Fitting an antibody to a CdiI immunity protein

A surface that mixes acids, bases and hydrophobic side chains poses an awkward chemical problem. A charge that complements one residue may repel its neighbor, and covering a hydrophobic patch can strip water from polar groups nearby. The target here, a CdiI immunity protein domain-containing protein from Erythrobacteraceae, presents such a mixture on its helices and adjoining loops.

Target sequence: MNHFPPTEIRNLNELEAFDAMIAFIRAYWELRGKTSDDIANLLSNIDRNVWANGVPGDPASWGDWQIAVSSVLRTNGS

The binder is an antibody Fv, made of heavy-chain and light-chain variable domains.

Starting design: VH: QVQLVQSGAEVKKPGASVKVSCKAFGYTFLDYYIHWVRQAPGQGLEWVGWIASYKDQTNYAQKFQGRVTMTRDTSISTAYMELSRLRSDDTAVYYCARQLISGSFFDIWGQGTMVTVSS VL: DIQMTQSPSSVSASVGDRVTIACRASESVLKFLNWYQQRPGKAPQLLIYAISNLHSGVPSRFSGSGSGTDFTLTINSLQPEDFATYYCQQTKKYPETFGGGTKLEIK

Computed backbone of the complex, before any changes:
Amino acid sequence: MNHFPPTEIRNLNELEAFDAMIAFIRAYWELRGKTSDDIANLLSNIDRNVWANGVPGDPASWGDWQIAVSSVLRTNGS
Amino acid sequence: QVQLVQSGAEVKKPGASVKVSCKAFGYTFLDYYIHWVRQAPGQGLEWVGWIASYKDQTNYAQKFQGRVTMTRDTSISTAYMELSRLRSDDTAVYYCARQLISGSFFDIWGQGTMVTVSS
Amino acid sequence: DIQMTQSPSSVSASVGDRVTIACRASESVLKFLNWYQQRPGKAPQLLIYAISNLHSGVPSRFSGSGSGTDFTLTINSLQPEDFATYYCQQTKKYPETFGGGTKLEIK
Repeated sequence: MNHFPPTEIRNLNELEAFDAMIAFIRAYWELRGKTSDDIANLLSNIDRNVWANGVPGDPASWGDWQIAVSSVLRTNGS
Repeated sequence: QVQLVQSGAEVKKPGASVKVSCKAFGYTFLDYYIHWVRQAPGQGLEWVGWIASYKDQTNYAQKFQGRVTMTRDTSISTAYMELSRLRSDDTAVYYCARQLISGSFFDIWGQGTMVTVSS
Repeated sequence: DIQMTQSPSSVSASVGDRVTIACRASESVLKFLNWYQQRPGKAPQLLIYAISNLHSGVPSRFSGSGSGTDFTLTINSLQPEDFATYYCQQTKKYPETFGGGTKLEIK
């Protein structure tokens, strides 16, 4: 069994992390049989393939994401 | 060339099983799910289920639950669908199609495999 | 299961015409709606994903619109290669389901 946290960790920029979060949540939703309307709504709101300019389906989602990123960076001593 | 290549046509009798293969070329097999979709002659498209290429996880339409088994062999980038206890209304072209883990659409389809079930 | 209803089931049109194809879902599918084109004897090909996004290589004469339960595929200035069957697909819930298809024929 591998130890955690692993010694080699990839770096992601803020947008890559957002897209990875989307992929992770979508995979969870699919694995669980797509039974949650709340997750479906979340995915629809954060999906960046809705508008031609790549903005999330609900544009407020990017701002909410940035608030979360800032919170994490403050905890880690940015 | 990115493509999915399926095994050849099959003729089966009622009660038999069929196993169709779908070999992936030109892309990272582990980044995608493989879906199976069938089309009866002159009819529309019907979703059968999917298998994750990375691990042994599947999701089947309830209509096929208990009769369908999807597997994959990552060493040869190949997915399989086996349908058992065949009956005449299973006669169809069976397609495999890939879905990127981070997407929800089928961007590449195999050429189709005709499965004919007749007495 | 989410039922997808397409109309019309077939349409005859001439090269240069504008055609619209409707797709209606029995409940909201949010933005989880795709369109596929199937030429006779061929596998389906992705045309549009997430309502209105053209897949790579798809000509700009194709467009998609709609929301929730009502969706439209529009083809402006039909070309000979556009005569095919078109399917909508919802991916919001399992089983994923397709519309019954709309066959576009040469007039």

All structures here are computed rather than measured, as is every verdict on whether a change strengthens binding, weakens it or leaves it alone. Residues are numbered sequentially along each chain, not by an antibody numbering scheme. Each mutant is made from, and compared with, the best design so far, called the working design.

1. What happens with heavy-chain G103->N / light-chain K31->M, in CDR-H3 and CDR-L1? Result: the mutant is predicted to bind better and becomes the working design. Light-chain K31 rests against target V50, while methionine reaches target S44 and D47 as well, perhaps because a flexible, uncharged chain settles more easily along this surface. Heavy-chain N103, like the glycine, only grazes target R26 and E30. The changes arrive together, so neither can claim the gain alone.

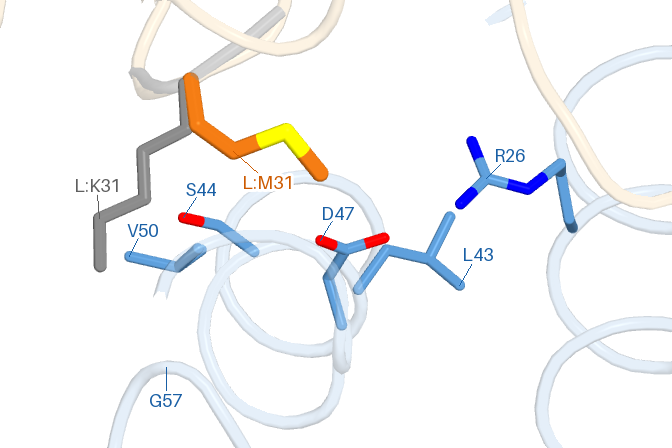
Light-chain K31->M near target S44, D47 and V50, with the old side chain gray, the new one orange and target residues blue. The close-ups each come from a single predicted structure, whose polar contacts are dashed; only those that persist from model to model count as bonds in the text.

2. How does light-chain S52->P / Y94->N, in CDR-L2 and CDR-L3, compare? Result: computed binding is about the same, and the working design stays. Light-chain position 52 hardly meets target V50 either way. Light-chain Y94 lies against target E30, G33 and K34, whereas asparagine keeps only K34, and heavy-chain Y33 loses its hydrogen bond to target E30. The contacts do not explain why these losses cost so little.

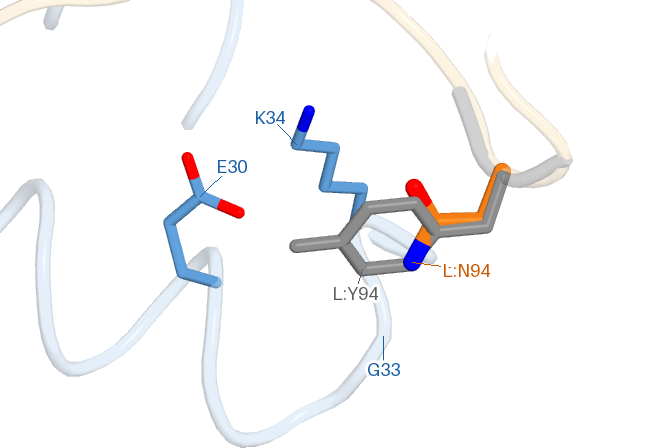
Light-chain Y94->N beside target E30, G33 and K34.

3. What does heavy-chain S104->D do in CDR-H3? Result: computed binding goes up, and the change is kept. Serine makes only glancing contact with target R26, but aspartate forms a salt bridge with it. A carboxylate is a natural partner for arginine's positively charged guanidinium group. Since this is the only change, that pairing is the likely source of the gain.

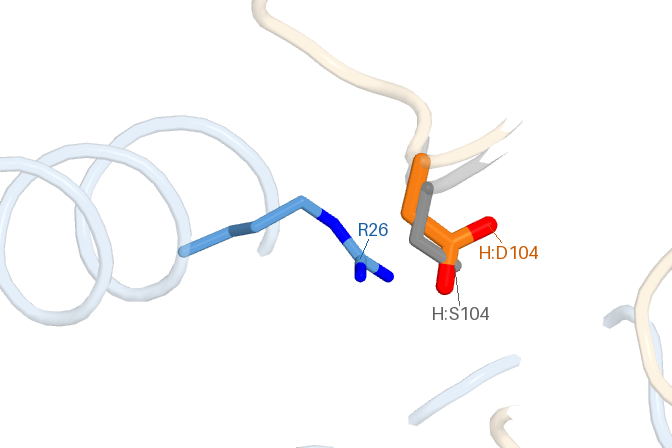
Heavy-chain S104->D with target R26.

4. How does light-chain N53->D fare in CDR-L2? Result: it comes out behind in the prediction and is dropped. The asparagine touches target N49 and hydrogen-bonds to its backbone. Aspartate keeps the touch but loses the bond. The two are nearly the same shape, but a charged aspartate has no side-chain hydrogen to donate, which suggests that this spot calls for a donor.

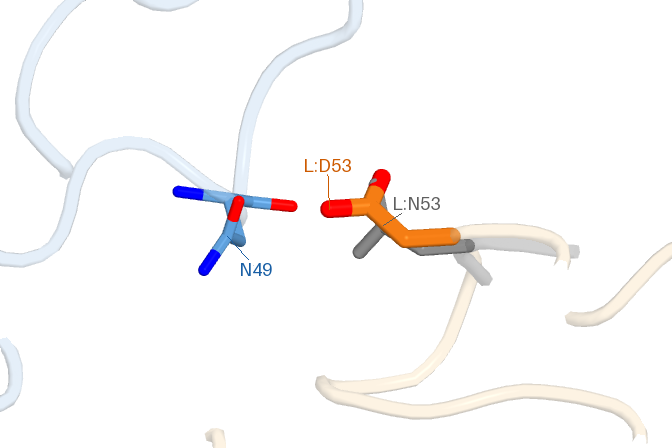
Light-chain N53->D with target N49.

5. What follows from heavy-chain S102->T in CDR-H3? Result: the mutant is predicted to bind worse, so serine stays. Both versions make a backbone hydrogen bond with target R26, and threonine adds contact with target A23. The contacts therefore do not account for the loss. One possibility is that threonine's branched side chain fits the loop less comfortably.

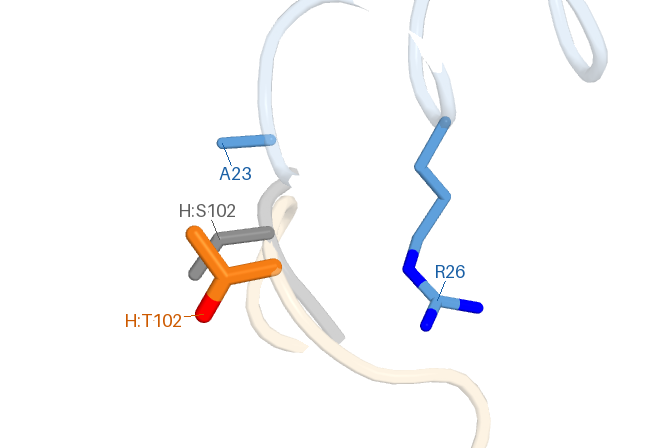
Heavy-chain S102->T near target A23 and R26.

6. What is the effect of heavy-chain K55->P / light-chain M31->K, in CDR-H2 and CDR-L1? Result: computed binding goes down, and neither change is kept. Restoring light-chain K31 gives up packing against target S44 and D47, leaving V50. Heavy-chain K55 only brushes target L31, and proline has no lasting contact at all. Lost packing may be responsible, but so may proline's restriction of the loop backbone.

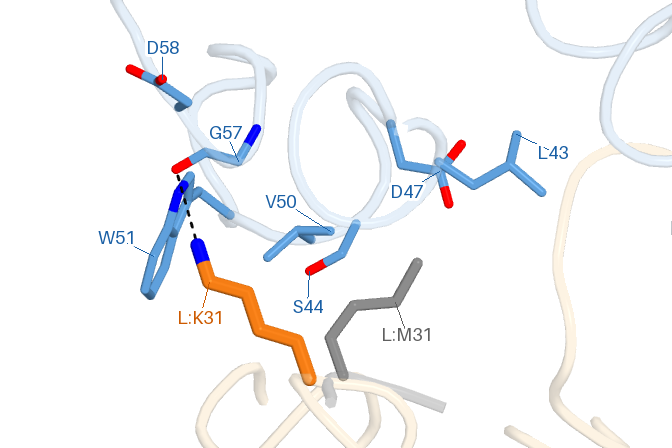
Light-chain M31->K among target residues including S44, D47 and V50.

7. Where does light-chain K92->E, in CDR-L3, leave the design? Result: the prediction puts it behind, and lysine remains. In the working design this lysine leans on target A40. Glutamate loses that contact and places a negative charge near target D37, the acid that light-chain K93 pairs with. Repulsion between the two carboxylates is a plausible cause.

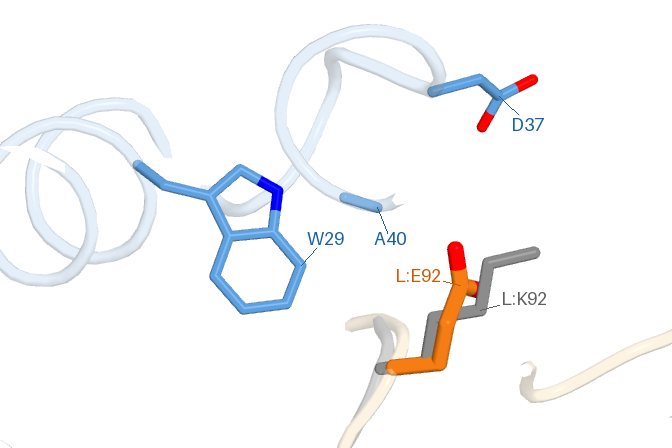
Light-chain K92->E with target W29, D37 and A40.

8. What comes of light-chain F32->Y / K93->L, in CDR-L1 and CDR-L3? Result: this pair is predicted to bind worse and is set aside. Tyrosine preserves the ring's contacts with target W29 and A40 and adds hydrogen bonds to the target backbone at A40 and S44. Leucine, however, gives up the salt bridge to target D37. Light-chain K92 picks up that acid, but may be an incomplete substitute. A cost from burying the new hydroxyl is also possible.

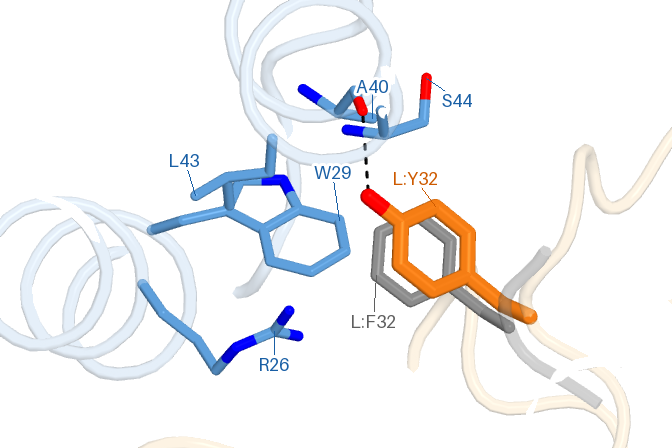
Light-chain F32->Y among target residues including W29, A40 and S44.

9. How does heavy-chain W50->N / light-chain M31->L, in CDR-H2 and CDR-L1, turn out? Result: it comes out behind in the prediction, and both changes are discarded. Heavy-chain W50 sits against target L31, while the much smaller asparagine finds no stable contact. The light-chain leucine retains target S44 and D47 but misses V50. Each change removes a hydrophobic contact, so either or both could be responsible.

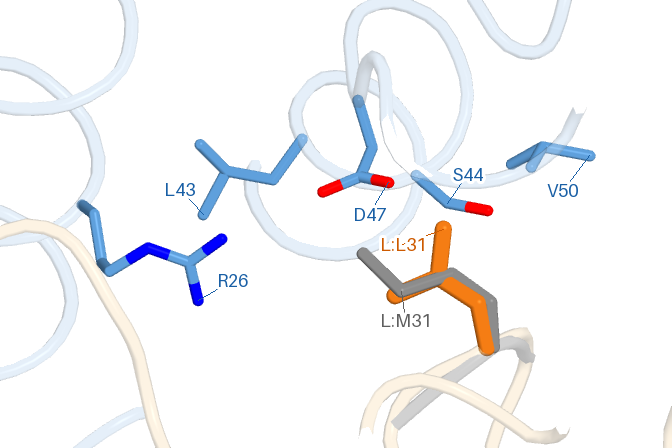
Light-chain M31->L near target S44, D47 and V50.

10. What does light-chain Y94->D do in CDR-L3? Result: computed binding falls, so the working design is unchanged. Aspartate gains a salt bridge to target K34 but surrenders the ring's contacts with target E30 and G33. Asparagine loses the same contacts in mutant 2 with no net penalty, which points toward the charge. Target K34 already has a partner in light-chain E96, and another acid at this spot may not repay the cost of shedding water.

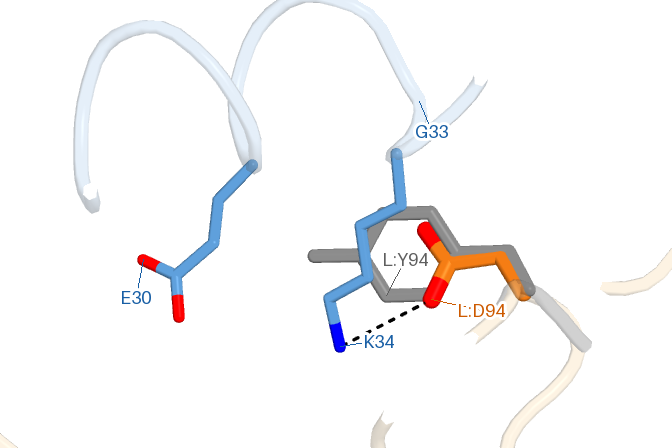
Light-chain Y94->D beside target E30, G33 and K34.

11. What happens with heavy-chain Y54->F / light-chain Y94->Q, in CDR-H2 and CDR-L3? Result: the mutant comes out ahead in the prediction, and both changes are carried forward. Heavy-chain Y54 scarcely reaches target L31, whereas phenylalanine packs against it, a good nonpolar match. Light-chain Q94 keeps target G33 and K34 but releases E30. Elsewhere, heavy-chain D104 gains a salt bridge to target K34, while target E30 loses its hydrogen bond with heavy-chain Y33 and ends up near light-chain E96. The net benefit cannot be assigned to either change alone.

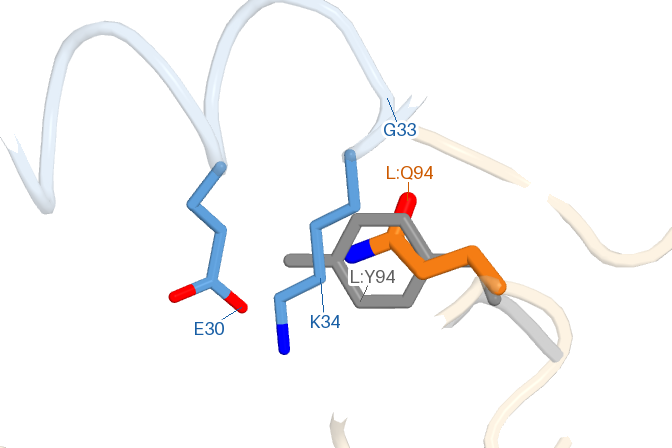
Light-chain Y94->Q beside target E30, G33 and K34.

12. How does light-chain M31->G / T91->V, in CDR-L1 and CDR-L3, compare? Result: the prediction is about level, and neither change is adopted. Glycine loses methionine's packing against target S44 and D47. Valine preserves the hydrogen bond to target K34, which is made through backbone. New bonds may compensate, as heavy-chain W50 and light-chain Q94 hydrogen-bond to target E30 and light-chain K92 pairs with target D37. In this combination, at least, methionine is dispensable.

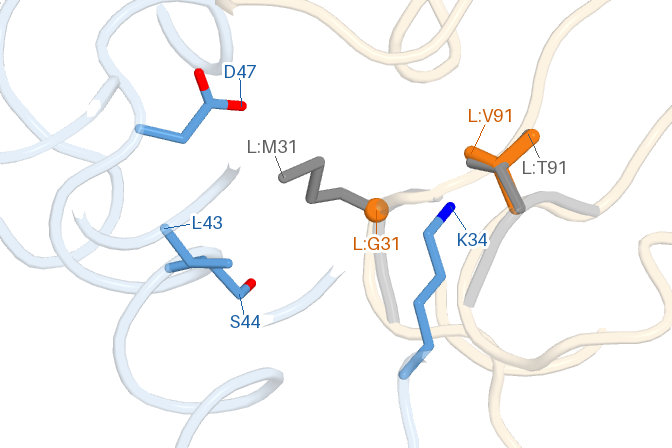
Light-chain M31->G / T91->V with target K34, L43, S44 and D47.

13. What is the effect of heavy-chain Q57->W in CDR-H2? Result: the mutant is predicted to bind worse, and glutamine stays. Glutamine both touches target L31 and hydrogen-bonds to its backbone. Tryptophan keeps only the packing, and heavy-chain F54 and K55 lose their hold on the same leucine. Despite new contacts elsewhere, the large ring seems to sacrifice a useful bond while displacing its neighbors.

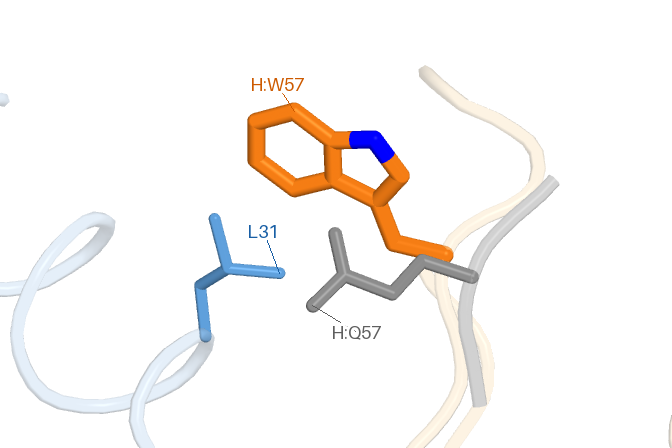
Heavy-chain Q57->W with target L31.

14. What follows from heavy-chain N103->K in CDR-H3? Result: computed binding holds roughly steady, and asparagine is retained. Both residues make a backbone hydrogen bond with target R26. Such a bond need not depend on the side chain, which may explain why even a positive charge is tolerated at a position touching an arginine.

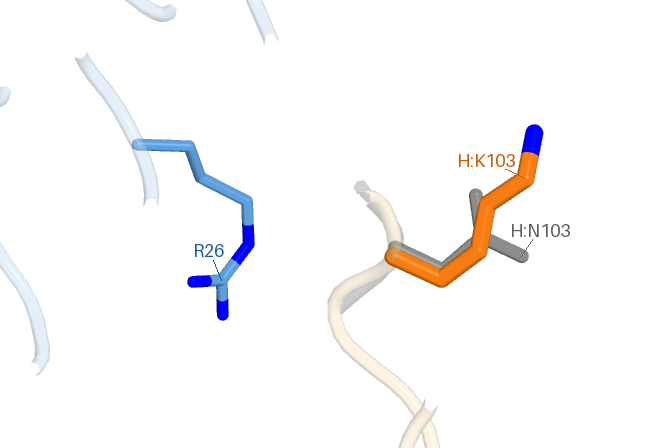
Heavy-chain N103->K with target R26.

15. How does heavy-chain S102->A fare in CDR-H3? Result: it is predicted to bind about as well, so the working design stands. Serine now rests against target A23, while alanine only skims A23 and R26. Neither the hydroxyl nor that contact appears to contribute much. Together with the threonine in mutant 5, this suggests that staying small matters more here.

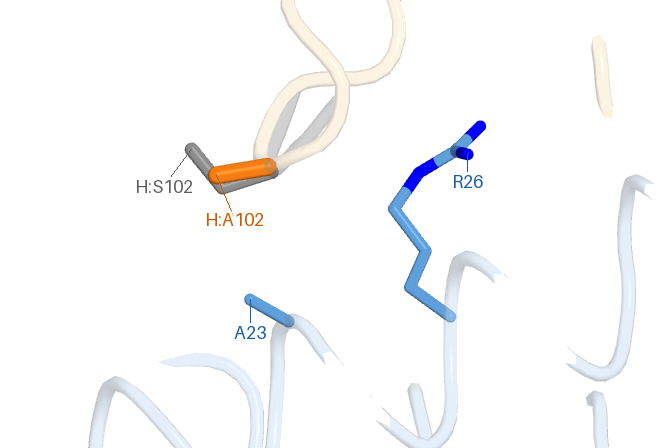
Heavy-chain S102->A near target A23 and R26.

16. What comes of heavy-chain D104->E / light-chain L30->Q, in CDR-H3 and CDR-L1? Result: computed binding goes down, and the pair is dropped. Glutamate keeps the salt bridges to target R26 and K34, but its extra length brings its charge close to target E30. On the light chain, leucine's packing against target A40, N41 and S44 gives way to hydrogen bonds with the last two. Repulsion, lost packing or both could explain the decline.

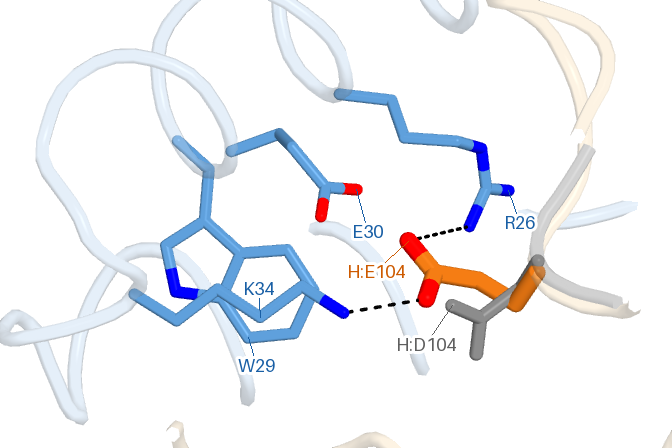
Heavy-chain D104->E with target R26, W29, E30 and K34.

17. Where does heavy-chain D104->S / light-chain Q94->Y, restoring starting residues in CDR-H3 and CDR-L3, leave the design? Result: it comes out behind in the prediction, and neither reversal is kept. Serine forfeits the salt bridges to target R26 and K34. Target E30 regains its contact with light-chain Y94 and its hydrogen bond with heavy-chain Y33, and is no longer close to light-chain E96. Given mutant 3, the missing aspartate probably outweighs these recoveries.

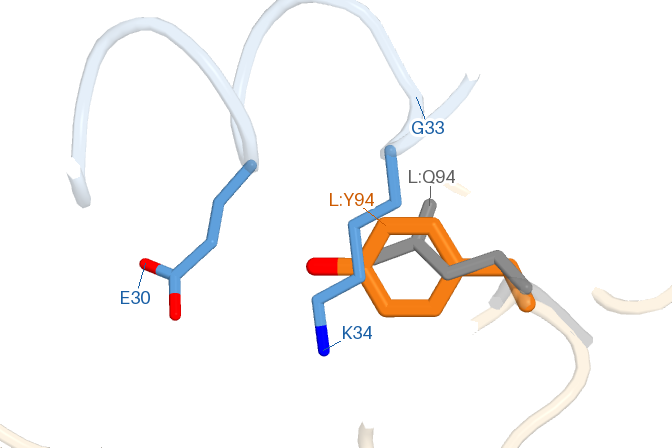
Light-chain Q94->Y beside target E30, G33 and K34.

18. What does heavy-chain Q99->R do in CDR-H3? Result: the mutant is predicted to bind worse and is not kept. Glutamine hydrogen-bonds to target E30, and arginine replaces that bond with packing and a salt bridge. Meanwhile, heavy-chain D104 loses its salt bridge to target R26. The long, positive side chain may upset the surrounding charge network, gaining one ion pair at the expense of a more useful one.

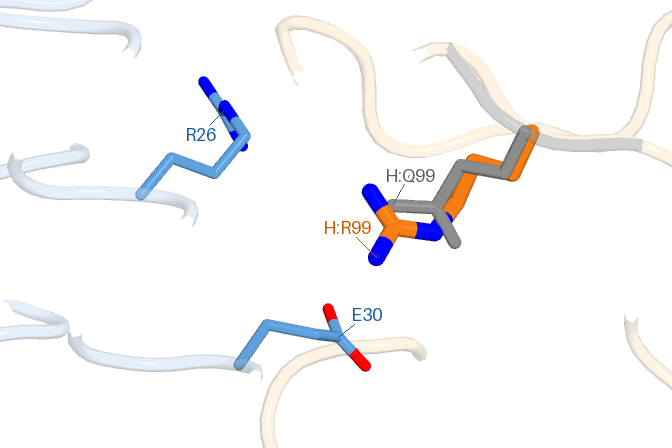
Heavy-chain Q99->R near target R26 and E30.

The best design overall is mutant 11, which is predicted to bind far better than the start and has a confidently modelled interface. It carries heavy-chain Y54->F / G103->N / S104->D and light-chain K31->M / Y94->Q.

Final design: VH: QVQLVQSGAEVKKPGASVKVSCKAFGYTFLDYYIHWVRQAPGQGLEWVGWIASFKDQTNYAQKFQGRVTMTRDTSISTAYMELSRLRSDDTAVYYCARQLISNDFFDIWGQGTMVTVSS VL: DIQMTQSPSSVSASVGDRVTIACRASESVLMFLNWYQQRPGKAPQLLIYAISNLHSGVPSRFSGSGSGTDFTLTINSLQPEDFATYYCQQTKKQPETFGGGTKLEIK

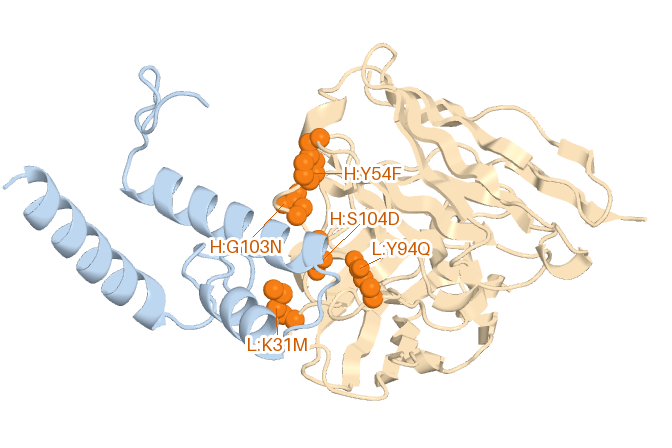
The whole final complex, with the target pale blue, the binder pale orange and side chains that differ from the start as orange spheres.

What does this target want from a binder? The predictions favor carefully placed charges. The clearest case is aspartate at heavy-chain 104, which helps on its own and in the final design pairs with both target R26 and K34. Light-chain E96 also meets target K34, while the region around target D37 appears to suit lysines at light-chain 92 and 93. Neutral amides are favored for three hydrogen bonds: heavy-chain Q99 to target E30, heavy-chain Q57 to the backbone of target L31, and light-chain N53 to the backbone of target N49.

Around these polar contacts, the favored design sets heavy-chain W50 and F54 against target L31, and the nonpolar light-chain L30, M31 and F32 along the surface around target A40 and S44. It also has a neutral glutamine at light-chain 94. The evidence for these residues comes from paired changes and is less certain. Heavy-chain 103 accepts asparagine or lysine, and heavy-chain 102 accepts serine or alanine.

The predictions argue against acids at light-chain 53, 92 and 94, and against threonine at heavy-chain 102, tryptophan at heavy-chain 57 and arginine at heavy-chain 99. On this crowded surface, they favor a new salt bridge or extra packing only when it is worth more than the interactions it disturbs.